User: The site on this acyltransferase from the Patescibacteria group is mostly loops, with greasy side chains lying among polar groups and exposed backbone. How does a binder cover such a surface while paying for the water it displaces?

The target is: MFKEIGLKRIIKYFFMELWYWVFLLLPYSPLRIWWLRLGGAKIGRNCFIDRIFLMNLDRTGLFGLTLGNDCYLGPVVLLDLAGKITLGNQVTVTARSSILSHHSVGYNDHPLIKFYPKKVLHTRLESGVVLGVNSLILPGVIIGKETLVAAGAVVRKDVPERVMVAGIPAIVKKKLQ

The starting 63-residue minibinder is: SDFTAKEIITILFGPELAEEHPESFEYLEELYHRIMGDEDSGLSEEEKFFFFVFLADRYLMAN

This is the structural model for those sequences.
């Protein structure tokens, strides 16, 4: 038997999938940005957003996405919107980088849940942050102003402002002026 | 700034680029200098850097 609440959830799920498929087909950054704003994202002026991947739109979703002015999201960037993701102004995210906002090992009956419970965390990149290609920002990390994250880095802890970090896990390699 | 063109390209796109694809690395270095050294465009340093990253991402994805 279909319960009305269950049918409404199924219809909502398919509508969100269709909305996301439309986003993937949009050929130009201004159209992609307009579509993201329609979905609830706050995006400042002069941003460029390539063909990116958006996960967990049915959770916090686009209402949790904030970009300041003059941001760049390169091709194949992944945004996990189970939680909030906030980018300040002049944030550059180069190709294939990933920004996560939650931990999960599986469904609620997964045997590891009792050791690694699900968490949703607000991930923030302050103004002037640059992510090198294929970098990974773990959930809840705050990256301070004007910090440079080298290609392939995995950032698991907060990073101070005006440094260059690299490696797995990322560590400070240089203080910037 | 704090980094040379070679250092920035290495940090953004990885250390192996110069070894495995030296022609691409050399092209990106020349591209960086051309864009960042352009005094006639009226672009800010921020806009120049954005344009460099935009072009570099596409160049490397195509090759």
């Amino acid at each position: 038997m279909f319960k009305e609440i269950g049918l409404k959830r199924i219809i909502k799920y398919f509508f969100m999938e269709l909305w996301y498929w439309v986003f993937l087909l949009l050929p130009y950054s201004p159209l992609r940005i307009w579509w993201l704003r329609l979905g609830g994202a706050k995006i400042g002026r002069n941003c460029f957003i390539d063909r990116i991947f958006l996960m967990n739109l049915d959770r916090t979703g686009l209402f949790g996405l904030t970009l300041g002015n003059d941001c760049y999201l390169g091709p194949v960037v992944l945004l996990d919107l189970a939680g909030k993701i906030t980018l300040g102004n002049q944030v550059t995210v180069t190709a294939r980088s990933s920004i996560l906002s939650h931990h999960s090992v599986g469904y609620n009956d997964h045997p590891l849940i009792k050791f690694y419970p699900k968490k949703v965390l607000h991930t923030r990149l302050e103004s002037g942050v640059v992510l090198g290609v294929n970098s990974l920002i773990l959930p809840g990390v705050i990256i301070g102003k004007e910090t440079l994250v080298a290609a392939g880095a995995v950032v698991r802890k907060d990073v101070p402002e005006r440094v260059m970090v690299a490696g797995i896990p990322a560590i400070v390699k240089k203080k910037l002026q | 700034s704090d980094f040379t063109a070679k250092e920035i390209i290495t940090i953004l796109f990885g250390p192996e680029l110069a070894e495995e694809h030296p022609e691409s690395f050399e092209y990106l270095e020349e591209l960086y200098h051309r864009i960042m050294g352009d005094e006639d465009s009226g672009l800010s340093e921020e806009e120049k850097f954005f344009f460099f990253v935009f072009l570099a991402d596409r160049y490397l994805m195509a090759n």

Reply: In general, it matches carbon with carbon and gives buried polar groups new partners. Here, the binder's opening loop and first helix meet the target around Leu148 and Met164, while its third helix lies across the target's Phe48, Tyr72 and Thr92. All structures and binding effects here are computed, not measured.

User: What does the swap G14I do?

Reply: Predicted affinity falls. The binder's Gly14 sits in a loop, just grazing the target's Ala151, and the candidate has no reliable pose. Branched isoleucine may lack the room or backbone freedom that glycine has.

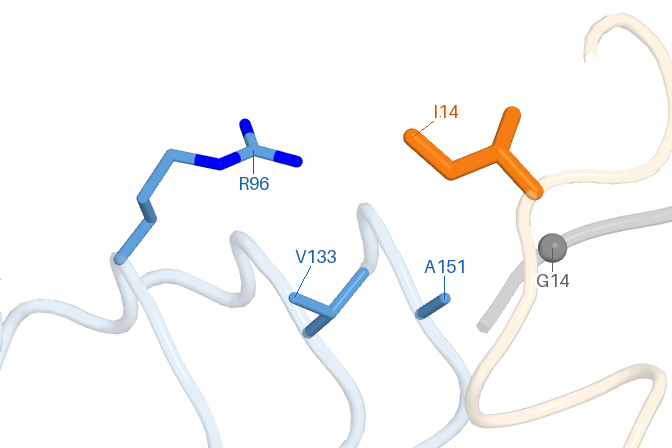
G14I overlaid on the earlier pose, with the old residue gray, the new one orange, and target Arg96, Val133 and Ala151 blue. These views use one predicted model apiece and draw its polar contacts as dashes; the text follows the consensus of the predictions, so the two can differ.

User: And F50M/R58Y, in the third helix?

Reply: This candidate is a poorer predicted binder. Both original residues rest against target Phe48; Phe50 also meets target Tyr72, while Arg58 hydrogen-bonds to that tyrosine and forms a salt bridge with target Asp50. Losing the charge pair could matter, but the new pose is uncertain and neither swap is isolated.

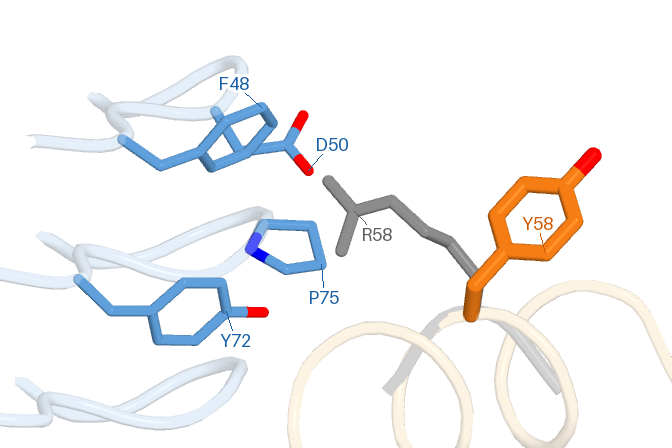
R58Y overlaid on the earlier pose, near target Phe48, Asp50 and Tyr72.

User: What about F54Y/R58Y?

Reply: It underperforms in silico. The binder's Phe54 lies against target Phe48 and Tyr72. Tyrosine adds a hydroxyl to accommodate there, and position 58 again loses its charge. Without a dependable pose, either explanation is tentative.

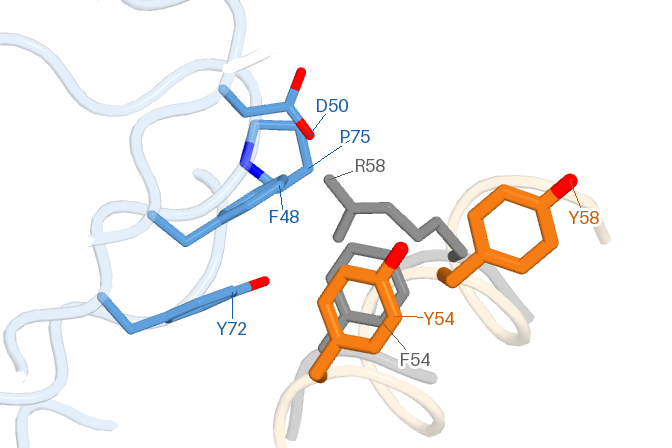
F54Y and R58Y beside target Phe48, Asp50 and Tyr72.

User: How does I11N/F54L fare?

Reply: The pair is predicted to be deleterious. Ile11, in the binder's first helix, nestles against target Leu148, Ala150 and Met164, a greasy patch that probably suits asparagine poorly. Position 54 also loses its ring, and the candidate cannot be placed with confidence.

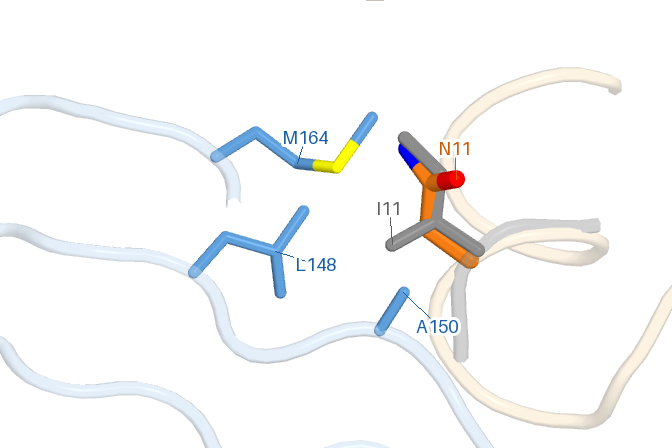
I11N with target Leu148, Ala150 and Met164.

User: Does D2E change anything?

Reply: It is predicted to be neutral. In the binder's opening loop, Asp2 hydrogen-bonds with target Lys174 and Gln177 and touches Leu176. Glutamate only leans on Gln177, so those particular bonds seem dispensable. The start remains the working design.

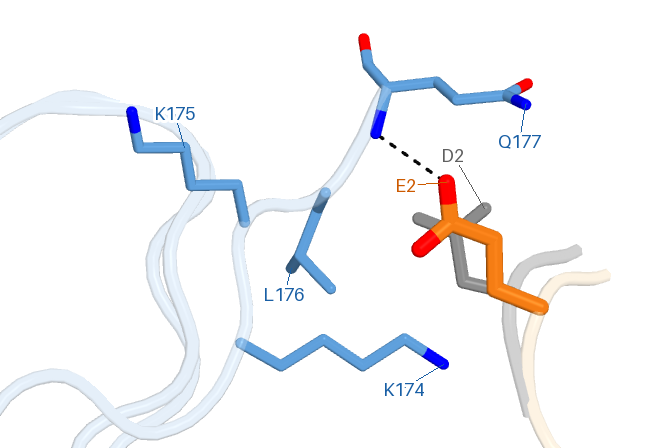
D2E beside target Lys174, Leu176 and Gln177.

User: And E46Q?

Reply: Predicted affinity holds about level, and the swap is not kept. Either side chain rests on target Gln90 from the third helix, suggesting the charge is unnecessary. Nearby contacts shift, with binder Arg58 losing its hydrogen bond to target Tyr72.

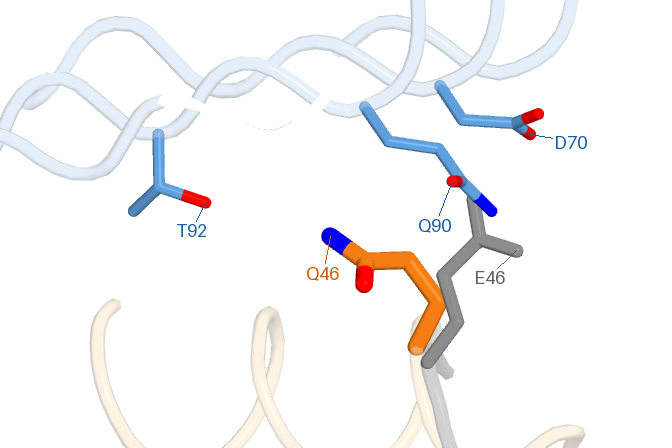
E46Q with target Asp70, Gln90 and Thr92.

User: What happens with L12S?

Reply: The result is a poorer predicted binder. Leu12, in the first helix, makes a backbone-to-backbone hydrogen bond with target Val133. Serine could do that too, yet no trustworthy pose emerges. Perhaps leucine's bulk helps hold the helix in place.

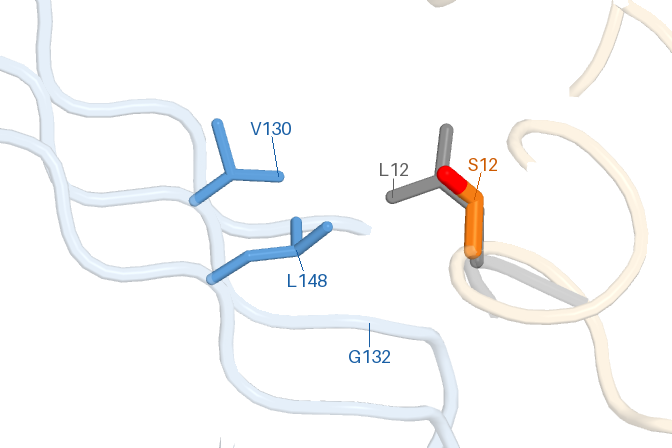
L12S near target Val130, Gly132 and Leu148.

User: How about E46N/F54R?

Reply: Predicted affinity rises, and this becomes the working design. The binder's Asn46 adds a hydrogen bond to target Gln90. Arg54 keeps phenylalanine's contacts with target Phe48 and Tyr72, plausibly because its flat, cationic tip suits aromatic rings. Binder Arg58 gives up its bond to Tyr72. Neither swap can take sole credit.

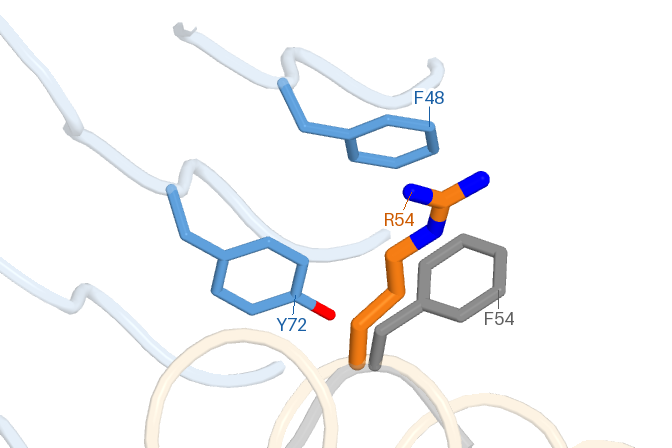
F54R with target Phe48 and Tyr72.

User: From there, what does F50Y/R54L do?

Reply: It underperforms the working design in silico. Both positions still touch target Phe48 and Tyr72, and Tyr50 adds a hydrogen bond to the backbone of Phe48. The contacts don't explain the decline, though leucine may suit those rings less than arginine does.

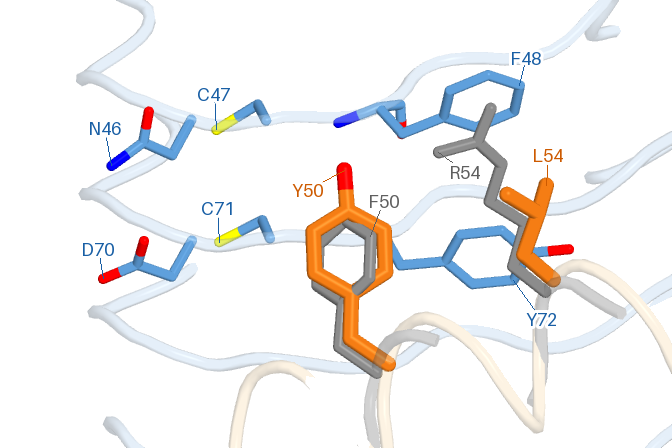
F50Y and R54L near target Phe48, Asp70 and Tyr72.

User: And F3D/V53N?

Reply: Predicted affinity falls sharply. Phe3, in the binder's opening loop, covers target Leu148, Met164, Lys174 and Leu176; Val53, in the third helix, sits on target Tyr72, Thr92 and Thr94. Making both polar probably weakens two separate patches, although the candidate's pose is unresolved.

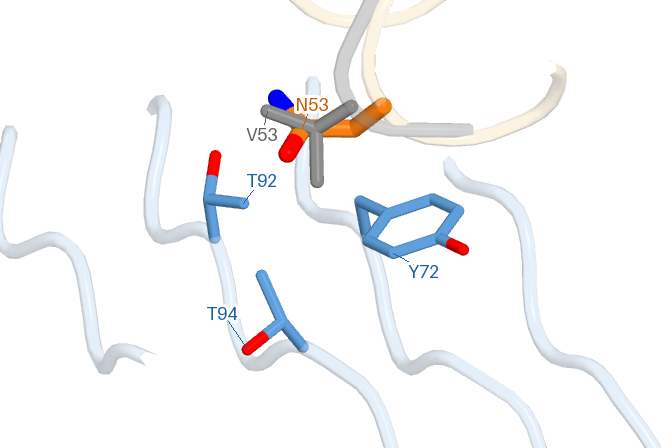
V53N with target Tyr72, Thr92 and Thr94.

User: What about F3D/E47H?

Reply: This pair is predicted to be deleterious. Asp3 finds no lasting contact, and neighboring Asp2 lets go too, though binder Glu7 gains a salt bridge to target Lys174. Position 47 only skims the target before and after, so losing the ring is the likelier cause.

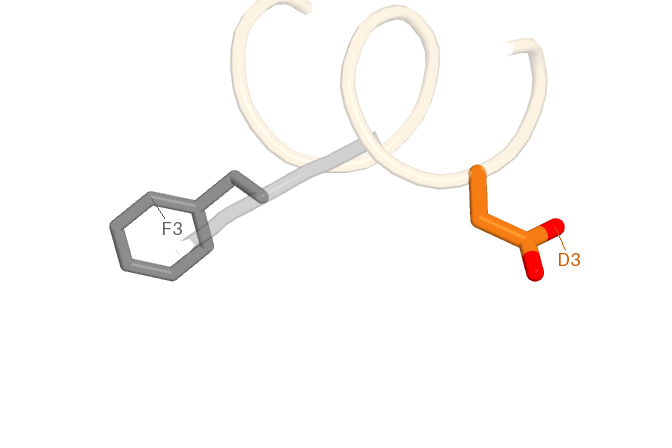
F3D with the old binder overlaid on the new pose and no target residue near enough to draw.

User: What does E47G do alone?

Reply: Predicted affinity is essentially unchanged. Glu47, in the third helix, merely brushes the target's Asn46, so glycine has little to lose. The working design keeps glutamate.

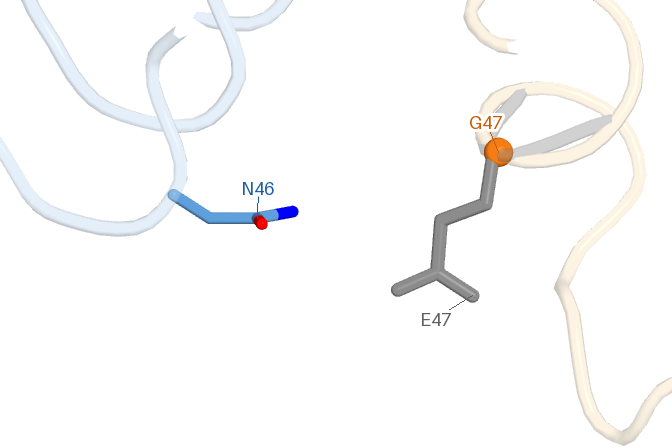
E47G near target Asn46.

User: How does I8L/F51K compare?

Reply: It outperforms in silico, and both swaps are carried forward. Position 8, in the first helix, grazes target Leu148 either way, and position 51, in the third, makes no stable target contact. Binder Phe49 regains a contact with target Thr92. The benefit may be indirect, through how the helices settle, but the contacts leave that open.

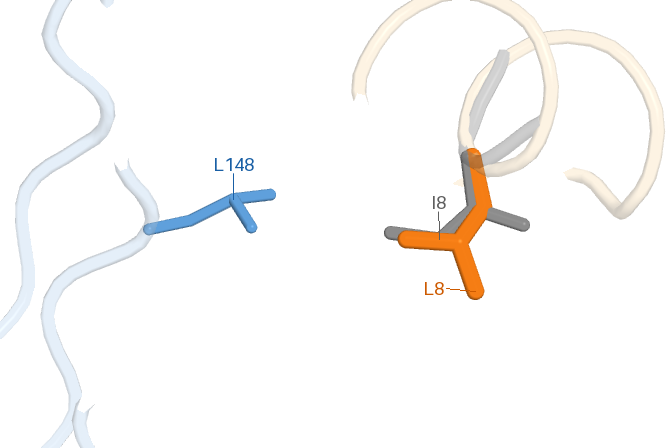
I8L beside target Leu148.

User: And V53F?

Reply: That candidate is a poorer predicted binder. The ring keeps target Thr92 but trades Tyr72 and Thr94 for Val130, while binder Phe49 loses both Thr92 and Val130. The larger residue seems to crowd out its neighbor, and new contacts from binder Leu12 apparently don't compensate.

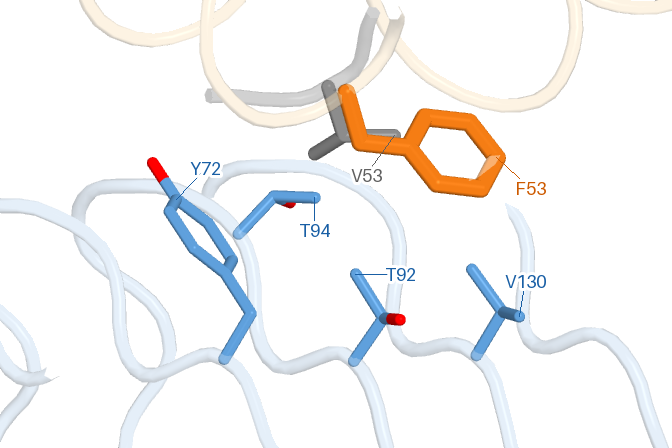
V53F among target Tyr72, Thr92, Thr94 and Val130.

User: What is the effect of F3I?

Reply: It is predicted to be deleterious. Isoleucine retains only target Leu176 from phenylalanine's patch, and binder Asp2 again loses its hold. Being greasy seems insufficient here without the ring's reach.

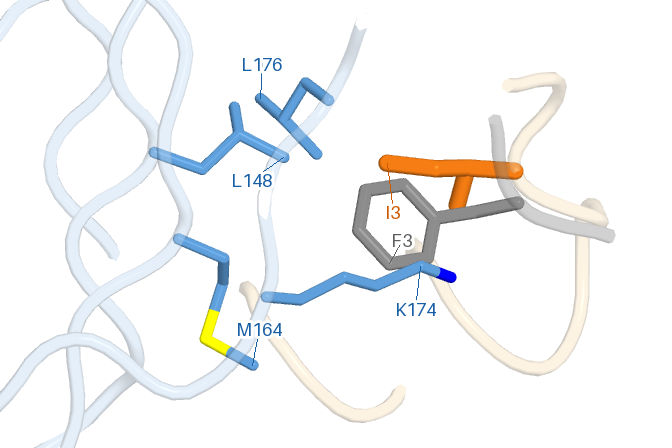
F3I with target Leu148, Met164, Lys174 and Leu176.

User: How about G14W/D57I?

Reply: It is a far poorer predicted binder. Asp57, in the third helix, hydrogen-bonds to target Tyr72 and the backbone of Ala95, which isoleucine's side chain cannot do. Tryptophan may also strain the binder's loop at position 14. No convincing pose is available to separate these effects.

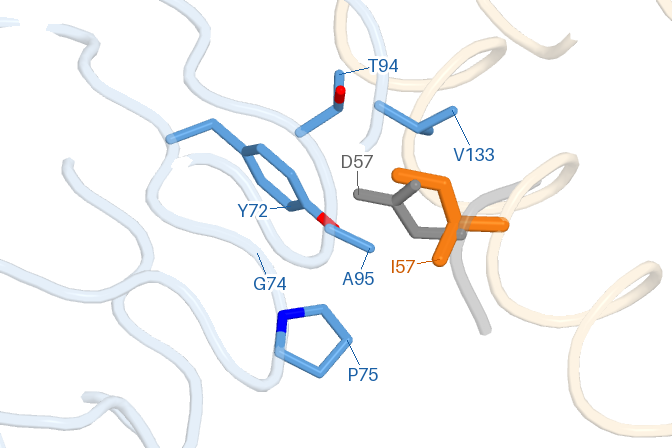
D57I near target Tyr72, Pro75, Thr94 and Ala95.

User: And I11L/D57Y?

Reply: This one underperforms by a wide margin in silico. Leu11 keeps the backbone bond to target Ala151 but loses touch with Ala150. Tyr57 hydrogen-bonds to target Arg96 instead of Tyr72 and Ala95, and several contacts elsewhere slip. Losing aspartate's compact polar fit is a plausible cause, though leucine may contribute.

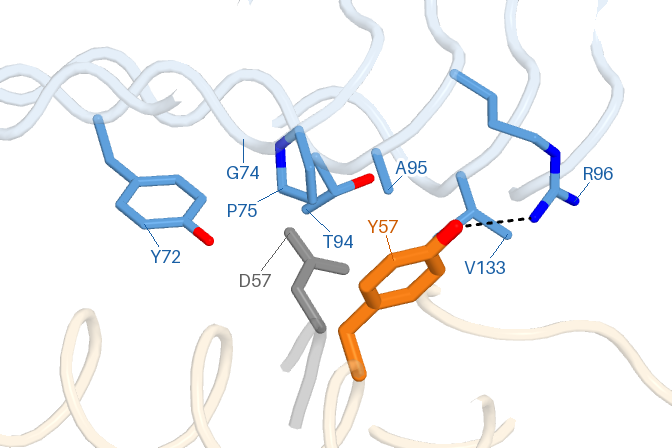
D57Y with target Tyr72, Pro75, Ala95 and Arg96.

User: What does F50Q do?

Reply: Predicted affinity rises greatly, making this the working design. Phe50 lies against target Phe48, Asp70 and Tyr72. Glutamine keeps the Tyr72 contact and hydrogen-bonds to target Thr92 and the backbones of Asp70 and Val91. Its amide probably satisfies polar groups that a ring can only cover. Nearby, binder Asn46 moves its hydrogen bond from target Gln90 to the Asp70 backbone, and binder Glu47 gains one to the target's own Asn46.

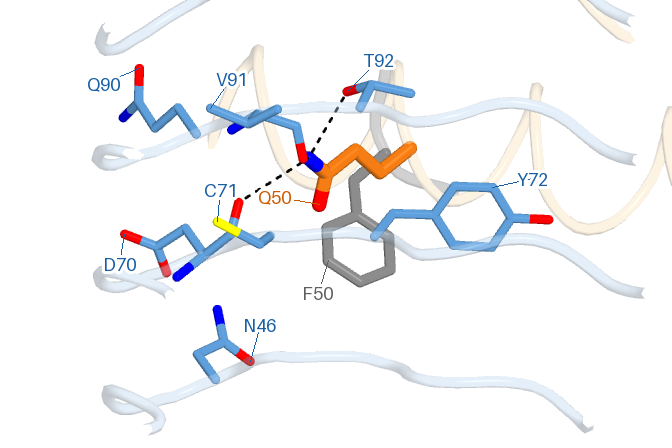
F50Q among target Asp70, Tyr72, Val91 and Thr92.

User: Which design comes out best overall?

Reply: The one carrying I8L/E46N/F50Q/F51K/F54R, a far better predicted binder than the start, with a confidently modelled interface.

Its sequence is: SDFTAKELITILFGPELAEEHPESFEYLEELYHRIMGDEDSGLSENEKFQKFVRLADRYLMAN

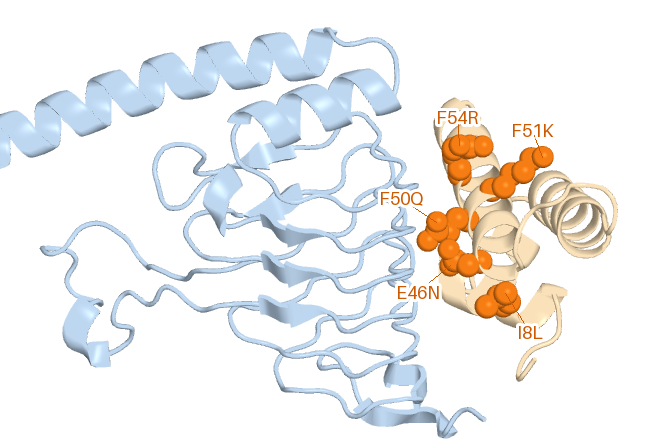
The final complex, with the target pale blue, the binder pale orange and side chains that differ from the start as orange spheres.

User: So what does this target want from a binder?

Reply: The predictions favor nonpolar cover at one end and well-placed hydrogen bonds at the other. Over target Leu148 and Met164, that means an aromatic ring at binder position 3 and probably a hydrophobic residue like Ile11, with the backbones of Ile11 and Leu12 bonding to target Ala151 and Val133.

Along the binder's third helix, the clearest preference is for Gln50, whose amide reaches the target's loop backbone. Compact Val53 leaves room for Phe49. Asp57, a short hydrogen-bond acceptor, also appears favored, as do Asn46 with Arg54, and Leu8 with Lys51, though that evidence comes only from paired swaps. Positions 2 and 47 tolerate some change.

The predictions argue against removing the ring at binder position 3, shrinking Leu12 to serine, or adding bulk at Gly14 or Val53. More tentatively, they disfavor asparagine at 11 or 53, tyrosine in place of Arg58, and a greasy or aromatic replacement for Asp57.